# Changing a Minibinder Against an HTH luxR-Type Domain Protein

The target is an HTH luxR-type domain-containing protein from Arachidicoccus.

Target sequence: MDEHYVENNRLLALISNSDESAFEKLFFMYKNLVYSIALAYTESQADAEEIVQDVFSRIWNYRHNLGAIKNFSAWINTVTRNRSLTILKKRAIEYQRKEDYLSSYFHKETNSTEQYIEDKELQILFEDMLNRLSPQQRKIFELSRIQGQDRKTIAKNLGLSQATVSAHLTIALRTVRTFLYNSSNKIVTCLFALFLFAGKYFF

Starting binder sequence: MRRSFGFSDFKNPFDFLQFLFDVIIDDDDDNEDLKFIEREFLKLKREYRREKRKLGKPPFSASFMAKGMQVLFLLLKALQ

Here is the predicted structure of the unmutated complex.
């Protein structure tokens, strides 16, 4: 007998009325199940964590219709499986693009070790961003965007005209914006990871 | 003083989003789409801070995650 049947129905009714505390209780009851299913399909802790967040985001977004679910345990298994298969399809497409790139550029065997997002992923991303700038553009960009100095102060400090500072900053901003657009998958992944860490501190 | 920008430096996902807007938005930039998206981000950040004070802890909320990801997707699309 499903020991959770009565509690599931109670929580789903509360969640359908936007009760966030009931949602947190449901998350605690099912997060390990969802993670285990996702890990079994993807064999990736990073992907399993992404699937957990995606599944529970879908539950919250679908919350006004949760009363239509007759067997929540079966439903969450199905949703988790479907999201896991979607991630596997995404990985297969990414693997094919990586293999095509390597075949056209140089041959390199991909080892079985997957790249995981570490505590330093953002540091590496932003250092790569800054390395796309010339030394002078990087200095002007850091003074302007990171340290908050205005163009007049930067020009004075560097012995340059304001027009020269503005020209360098325009090029630097265009370069940075292009880099960030081209790195969008990494940025999305990092934000998901930050939300996962925020969620862990409540549990 | 130069800061190290790592994952541990952003303990709040909205601090990460704020950093992206800080490095992308130029006050002298005429791009209205980026400025509009920044205003939507600031509204979301105020809502997050209000809920954090009410709960006494960082809120876990699928709603905030969905809204934060929407802001990020809009920002990345506007960079195209």
């Amino acid at each position: 007998m499903d020991e959770h049947y009565v509690e599931n129905n109670r929580l789903l009714a509360l969640i359908s009325n936007s009760d966030e505390s009931a949602f947190e209780k449901l998350f605690f009851m099912y997060k390990n199940l969802v993670y285990s299913i996702a890990l079994a399909y993807t064999e990736s802790q990073a992907d399993a964590e992404e699937i957990v967040q995606d599944v529970f985001s879908r539950i919250w977004n679908y919350r006004h219709n949760l009363g239509a679910i007759k067997n929540f345990s079966a439903w969450i298994n199905t949703v988790t499986r479907n999201r896991s298969l979607t991630i596997l399809k995404k990985r297969a497409i990414e693997y094919q693009r990586k293999e095509d790139y390597l075949s056209s550029y140089f041959h390199k065997e991909t080892n079985s070790t997957e790249q995981y997002i570490e505590d330093k992923e953002l540091q590496i991303l932003f250092e790569d961003m800054l390395n796309r700038l010339s030394p002078q553009q990087r200095k002007i960009f850091e003074l302007s965007r990171i340290q908050g100095q205005d163009r007049k102060t930067i020009a004075k400090n560097l012995g340059l005209s304001q027009a020269t500072v503005s020209a360098h900053l325009t090029i630097a901003l265009r370069t940075v914006r292009t880099f960030l657009y081209n790195s969008s998958n990494k940025i999305v992944t990092c934000l998901f990871a930050l939300f996962l860490f925020a969620g862990k501190y409540f549990f | 003083m130069r800061r190290s920008f790592g994952f541990s430096d952003f303990k709040n996902p909205f601090d990460f989003l704020q950093f992206l807007f800080d490095v992308i938005i130029d006050d002298d930039d005429d791009n209205e789409d980026l400025k509009f998206i920044e205003r939507e981000f600031l509204k979301l950040k105020r809502e997050y801070r209000r809920e954090k004070r009410k709960l006494g802890k960082p809120p876990f909320s699928a709603s905030f995650m969905a809204k934060g990801m929407q802001v990020l997707f809009l920002l990345l699309k506007a960079l195209q």

Every binding outcome below comes from a score that a model gave to a predicted interface; the structures are computed too, and nothing was measured.

1. The first variant made one change to the starting design, L to V at position 72. L72 sits on the binder's helix 3, where it lay against the target's I187, V188 and L191, a greasy patch. With this change, the overall complex was predicted to be much more loosely bound, so the starting design remained the best design so far. The model did not settle on a placement for V72, so its contacts are unknown. Valine is smaller than leucine, and probably filled the patch less well.

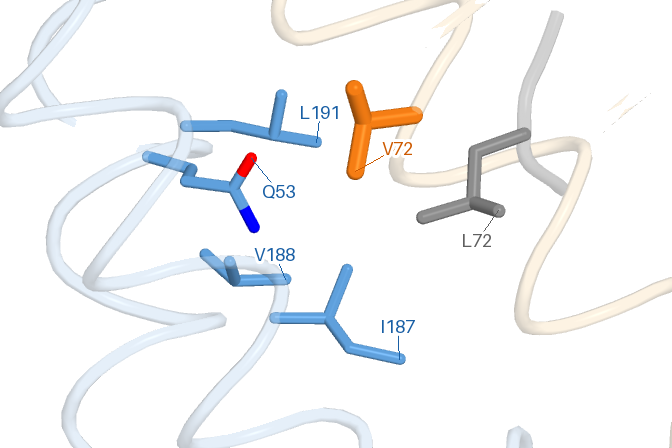
Close-up of L to V at position 72 beside the target's I187, V188 and L191, with the old side chain in gray, the new one in orange and the target in blue. Throughout, dashed lines are the polar contacts of just the one model drawn; the discussion ignores those that don't recur across predictions.

2. The second variant combined P to F at position 58, M to F at position 65 and L to V at position 72. P58, in a loop, touched the target's F202; M65, on helix 3, touched F192 and F195; L72 covered I187, V188 and L191. Model output for the three changes together: strongly impaired binding, again only a prediction. The best design so far was kept. No reliable pose emerged. The valine at 72 had already done badly alone, so this result says little about either phenylalanine.

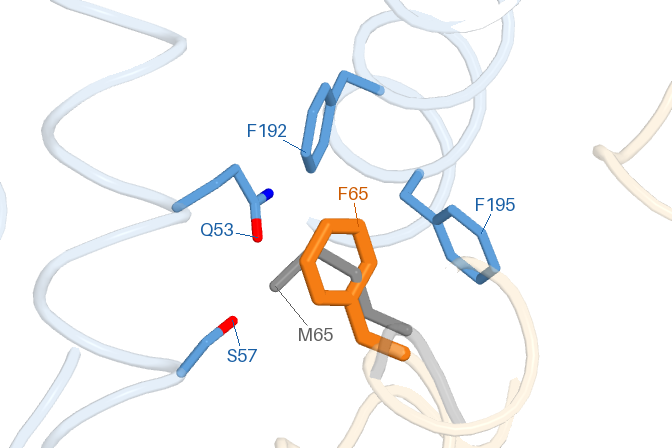
Close-up of M to F at position 65, laid onto the earlier design's pose, near the target's F192 and F195.

3. Next came S to H at position 61, L to V at position 79 and Q to I at position 80. S61 had no steady target contact. L79, near the end of helix 3, touched the target's R177, and Q80 both touched and hydrogen-bonded Y181. The predicted binding change for this set was a decrease, and the best design so far stayed in place. V79 still met R177 and I80 still met Y181, but the hydrogen bond was gone, as expected when a polar side chain becomes a greasy one. That may have contributed, though the three changes cannot be separated.

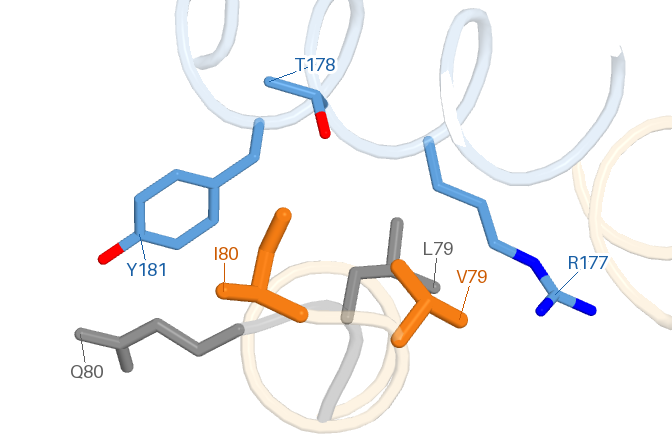
Close-up of L to V at position 79 and Q to I at position 80, near the target's R177 and Y181.

4. This variant carried G to L at position 6, I to V at position 24 and A to P at position 62. G6, in a loop, only grazed the target's D119 and L122. I24, on helix 1, touched R177 and L180, and its backbone hydrogen-bonded R177. A62 touched nothing steadily. With these changes, the overall complex was predicted to be more tightly bound, and all three were carried forward. L6 now rested on D119 and Q123; V24 kept R177 but gave up L180; P62 made no contact. Leucine offers a side chain where glycine had none, which is one plausible source of the gain, but nothing here isolates it.

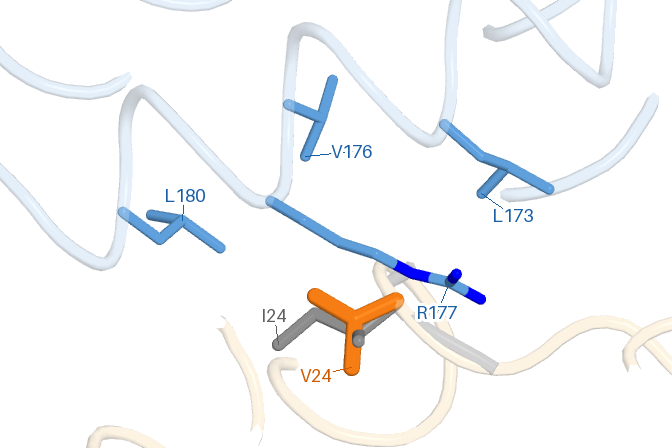
Close-up of I to V at position 24, near the target's R177 and L180.

5. Three helix 3 changes followed: M to F at position 65, M to F at position 69 and Q to L at position 70. M65 lay on the target's F192 and F195, M69 on L191, F192 and F195, while Q70 had no steady contact. Model output for this trio: impaired binding, by prediction, so the best design so far was unchanged. F65 kept only F195, whereas F69 kept its neighbors and added V188. Rigid aromatic rings may suit this surface less than flexible methionines, but the contacts explain the loss only in part.

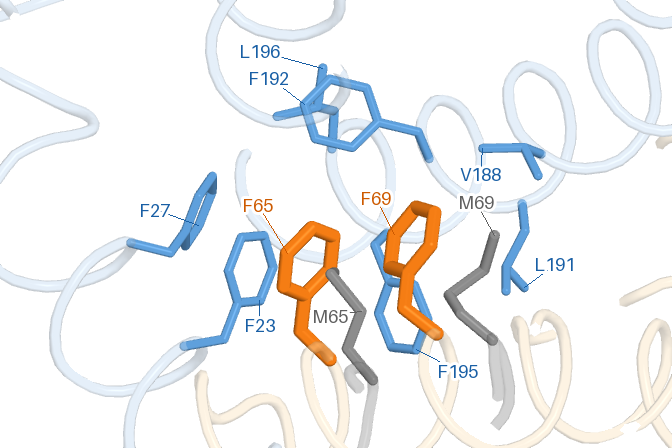
Close-up of M to F at positions 65 and 69, near the target's V188, L191, F192 and F195.

6. The next variant joined P to S at position 62, M to F at position 65 and L to V at position 72. P62 had no steady target contact, M65 touched F192 and F195, and L72 covered I187, V188 and L191. The predicted binding change was a large decrease, and none of the three was kept. The model gave no trustworthy pose. The smaller valine at 72 is again a likely contributor, given its result alone, but the shares of the other two remain unknown.

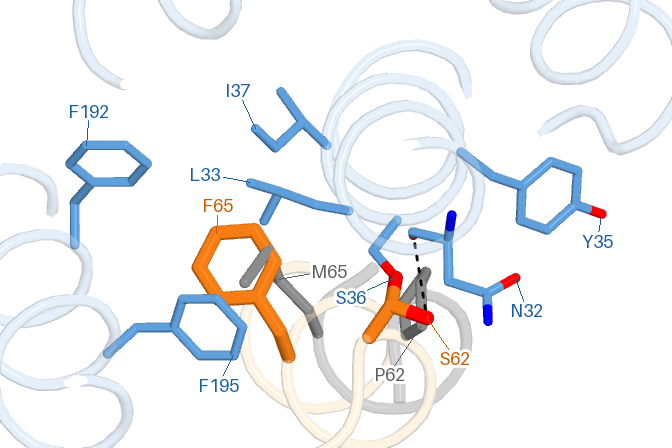
Close-up of P to S at position 62 and M to F at position 65, near the target's F192 and F195.

7. A single change came next, V to L at position 23. V23 sits on helix 1 and touched the target's F141. With leucine there, the overall complex was predicted to be more tightly bound, and the change was carried forward. L23 reached F126 and M129 as well as F141. The larger greasy side chain probably covered more of this greasy surface. Nearby, F5 gained contact and a backbone hydrogen bond with Q123, and L6 gained K120, while F14 lost F195.

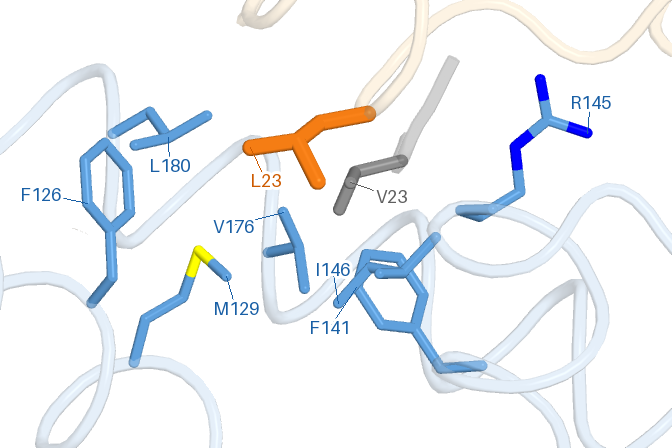
Close-up of V to L at position 23, near the target's F126, M129 and F141.

8. Another single change was K to R at position 54, on helix 2, where the lysine had no steady target contact. Model output for this variant: essentially unaltered binding, as predicted, and the best design so far was retained. R54 made no steady contact either. Both side chains are positively charged and neither meets the target, which fits the flat result.

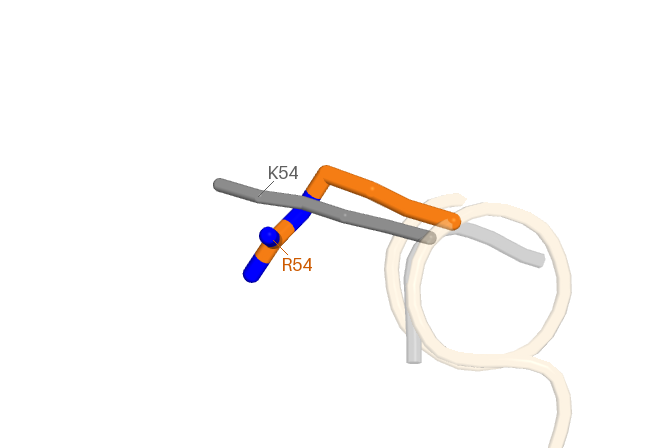
Close-up of K to R at position 54, with no target residue close enough to be drawn.

9. Helix 1 then took F to V at position 16, F to Y at position 19 and D to H at position 22. F16 reached the target's F126, I187, C190, L191 and L194; F19 lay on F126; D22 hydrogen-bonded R145 through its backbone. The predicted binding change was a decrease, so the earlier design stayed the best so far. V16 kept L191, picked up L122 and lost the rest. Y19 still touched F126, and H22 was left with only a marginal contact to R145. The smaller side chain at 16 probably covered too little greasy surface, though the other changes may have added to the loss.

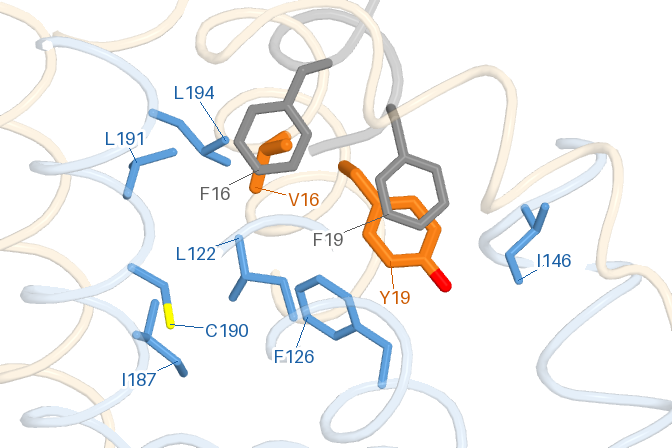
Close-up of F to V at position 16 and F to Y at position 19, near the target's F126, I187, C190, L191 and L194.

10. The following variant had F to G at position 19, D to S at position 22 and L to I at position 79. F19 touched the target's F126, the backbone of D22 hydrogen-bonded R145, and L79 lay on R177. With these changes, the overall complex was predicted to be more loosely bound, and the best design so far was kept. G19 touched nothing and S22 only brushed R145, while I79 met R177, L180 and Y181. Glycine has no side chain to cover F126, a likely part of the loss, but the set was not separated.

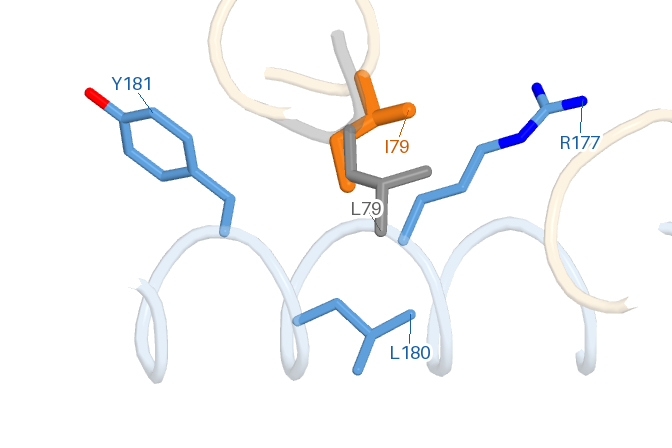
Close-up of L to I at position 79, near the target's R177, L180 and Y181.

11. Position 79 was then changed alone, L to Q. The leucine touched the target's R177. Model output for this variant: strongly impaired binding, a predicted loss that left the best design so far as it was. Q79 still touched R177 and even hydrogen-bonded it. Swapping a greasy side chain for a polar one was probably costly here, and the new hydrogen bond did not make up for it.

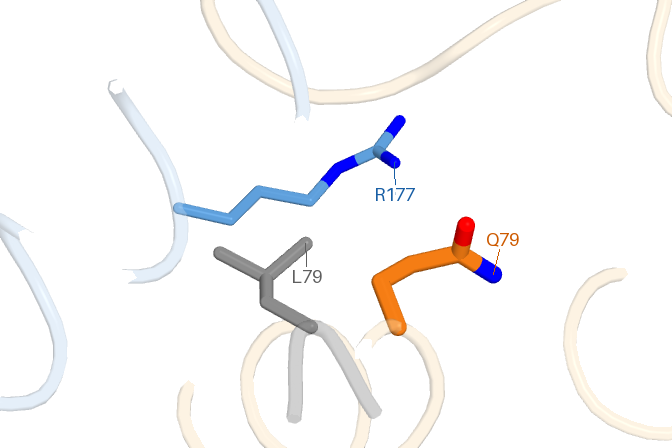
Close-up of L to Q at position 79, beside the target's R177.

12. This variant combined R to W at position 2, F to L at position 7 and L to W at position 20. R2 had no steady contact. F7, in a loop, touched the target's I117, D119, L122, C190, A193, L194 and F197, with backbone hydrogen bonds to D119. L20 touched I187. The predicted binding change was a large decrease, and all three were dropped. With no dependable pose, the new contacts are unknown. Losing the aromatic ring at such a well-connected position may have hurt, but the two tryptophans could equally be responsible.

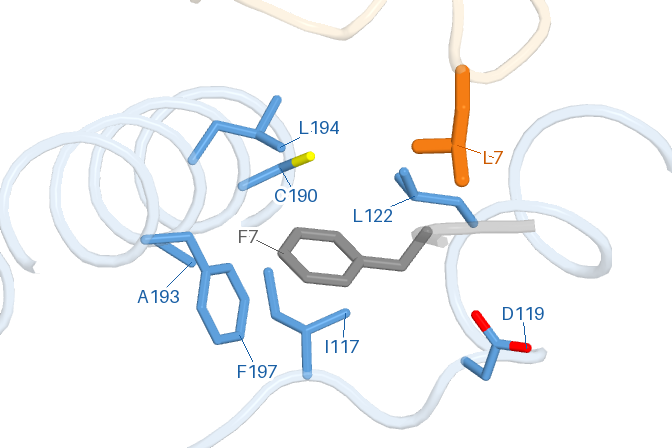
Close-up of F to L at position 7, laid onto the earlier design's pose, near the target's D119, L122, C190 and L194.

13. Position 7 changed again, F to Y, alongside D to E at position 28 and F to S at position 60. F7 had the contacts just described, D28 formed a salt bridge with the target's R151, and F60 touched F195 and A198. With this set, the overall complex was predicted to be about as tightly bound, and the best design so far was not replaced. Y7 kept D119, L122, C190 and L194, E28 kept its salt bridge, and S60 touched nothing. Tyrosine keeps the ring and glutamate the charge, which may be why little changed, although opposing effects could also have canceled.

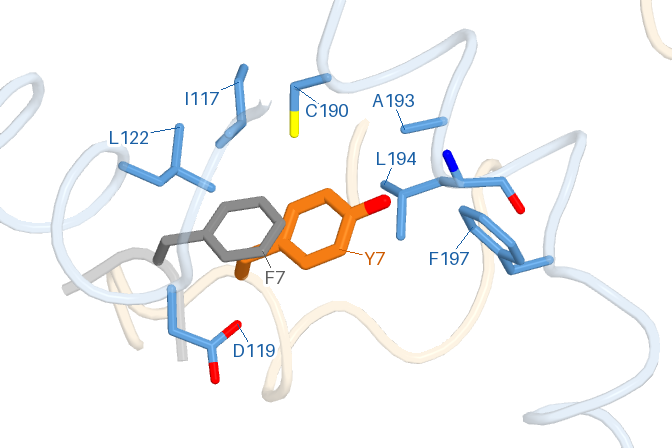
Close-up of F to Y at position 7, near the target's D119, L122, C190 and L194.

14. One change was made at position 24, V to L. V24 touched the target's R177 and hydrogen-bonded it through its backbone. Model output for this variant: impaired binding, as a prediction, so valine stayed. L24 kept both interactions and added L180, yet F5, L6 and F7 each lost a contact elsewhere. The bulkier side chain may fit less comfortably here, despite touching more.

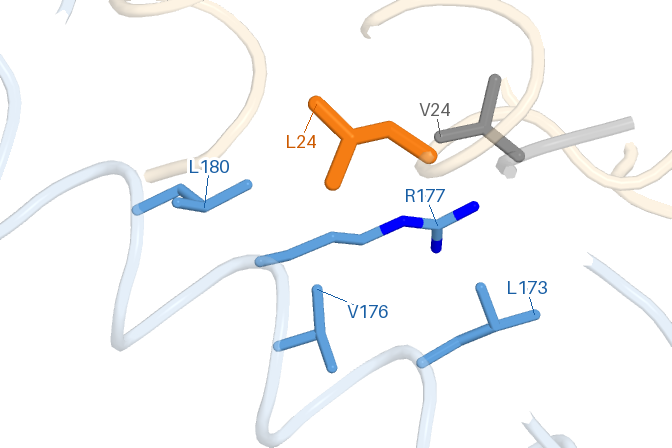
Close-up of V to L at position 24, near the target's R177 and L180.

15. On helix 2, L became V at position 34. The leucine made only marginal contact with the target's R177. The predicted binding change was a large decrease, and the best design so far kept its leucine. V34 had no steady contact, the pose shifted, and F5, L6 and F7 lost contacts while L76 gained L180 and Y181. So slight a direct contact does not explain so large a loss.

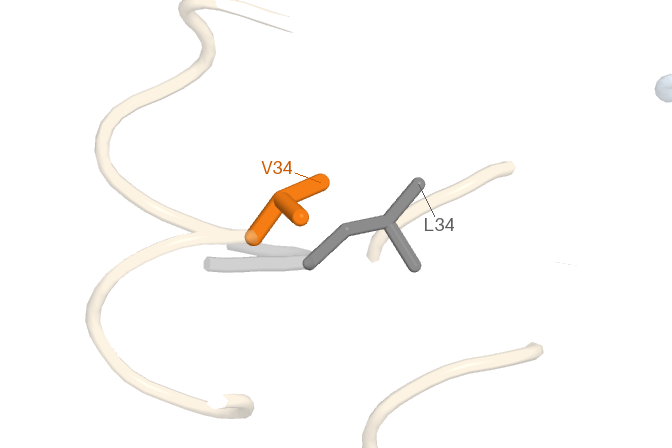
Close-up of L to V at position 34, with no target residue close enough to be drawn.

16. This variant brought F to L at position 16, L to K at position 17 and K to I at position 57. F16 covered the target's F126, I187, C190, L191 and L194; L17 touched L191; K57, in a loop, just reached F203. With these changes, the overall complex was predicted to be much more loosely bound, and none was carried forward. No clear pose was found. A charged lysine facing greasy L191 is an unfavorable match and may have contributed, as may the lost ring at 16.

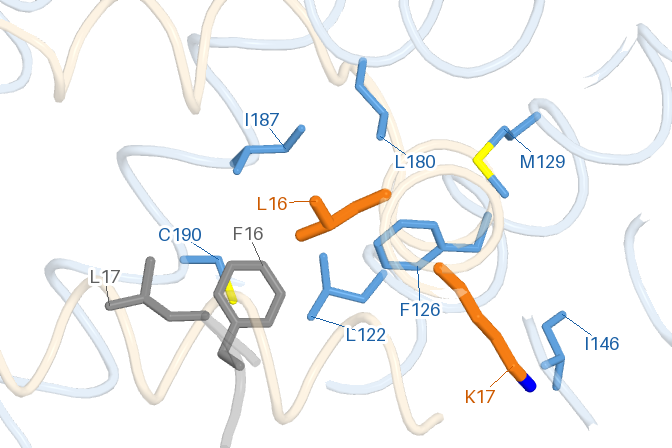
Close-up of F to L at position 16 and L to K at position 17, near the target's L122, F126, I187 and C190.

17. The last variant paired I to V at position 25 with K to R at position 54 and F to Y at position 60. The backbone of I25 hydrogen-bonded the target's R145, K54 had no steady contact, and F60 touched F195 and A198. Model output for the set: improved binding to the target, again by prediction, and all three changes were carried forward. V25 kept its backbone hydrogen bond, R54 still touched nothing, and Y60 added F202. Tyrosine keeps the aromatic ring, which suits these greasy neighbors. Since R54 had been neutral alone, the gain more likely came from position 25, position 60 or both.

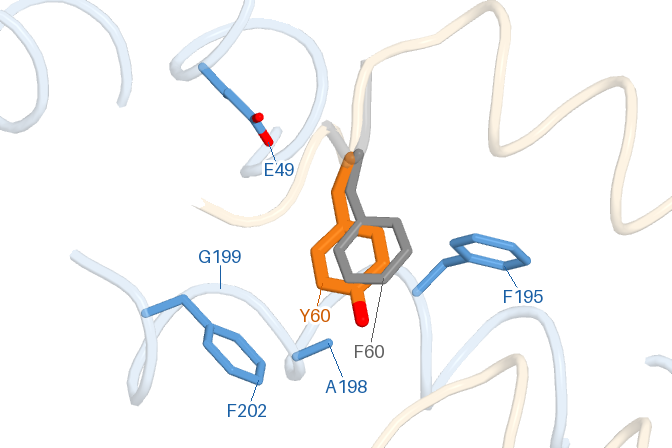
Close-up of F to Y at position 60, near the target's F195, A198 and F202.

This last variant was the best overall, and was predicted to bind far better than the starting design. It differs from the start by L6, L23, V24, V25, R54, Y60 and P62.

Final binder sequence: MRRSFLFSDFKNPFDFLQFLFDLVVDDDDDNEDLKFIEREFLKLKREYRREKRRLGKPPYSPSFMAKGMQVLFLLLKALQ

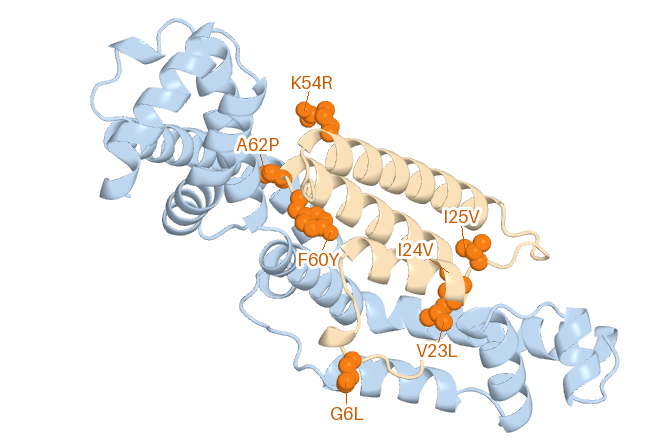
The whole final complex, with the target in pale blue, the binder in pale orange and the side chains that differ from the start as orange spheres.

**What this target wants from a binder**

The predictions favor a broad greasy face bordered by acids. On helix 1, position 23 wants leucine, which alone improved on valine by reaching the target's F126, M129 and F141. Position 24 prefers valine to leucine. F16 is best left as a large aromatic, since both smaller replacements appeared in losing sets, though never alone.

On helix 3, leucine at 72 is the clearest requirement, because valine alone was predicted to cost a great deal. Leucine at 79 should not become glutamine; valine and isoleucine there also sat in losing sets. Methionine at 65 is the safer choice, as phenylalanine never appeared in a winning set. L34 on helix 2 also deserves protection, for reasons the contacts do not show.

In the loops, an aromatic at 7 seems sensible: tyrosine was tolerated within a neutral set, while leucine fell in a poor one. Tyrosine at 60 came with a gain, but serine there was part of a neutral set, so that contact may not be essential. Acids suit the target's arginines: D26 and D28 pair with R151, D26 also with R145, and D29 with R177. Glutamate at 28 kept its salt bridge. D22 is worth keeping too, since both sets that replaced it lost its backbone hydrogen bond to R145 and were predicted to bind less well.

What to avoid, then, is trimming the greasy side chains that fill this face, or placing polar or charged ones among them. A new contact is not proof of a gain: Q79 and L24 each added one and were still predicted to bind worse.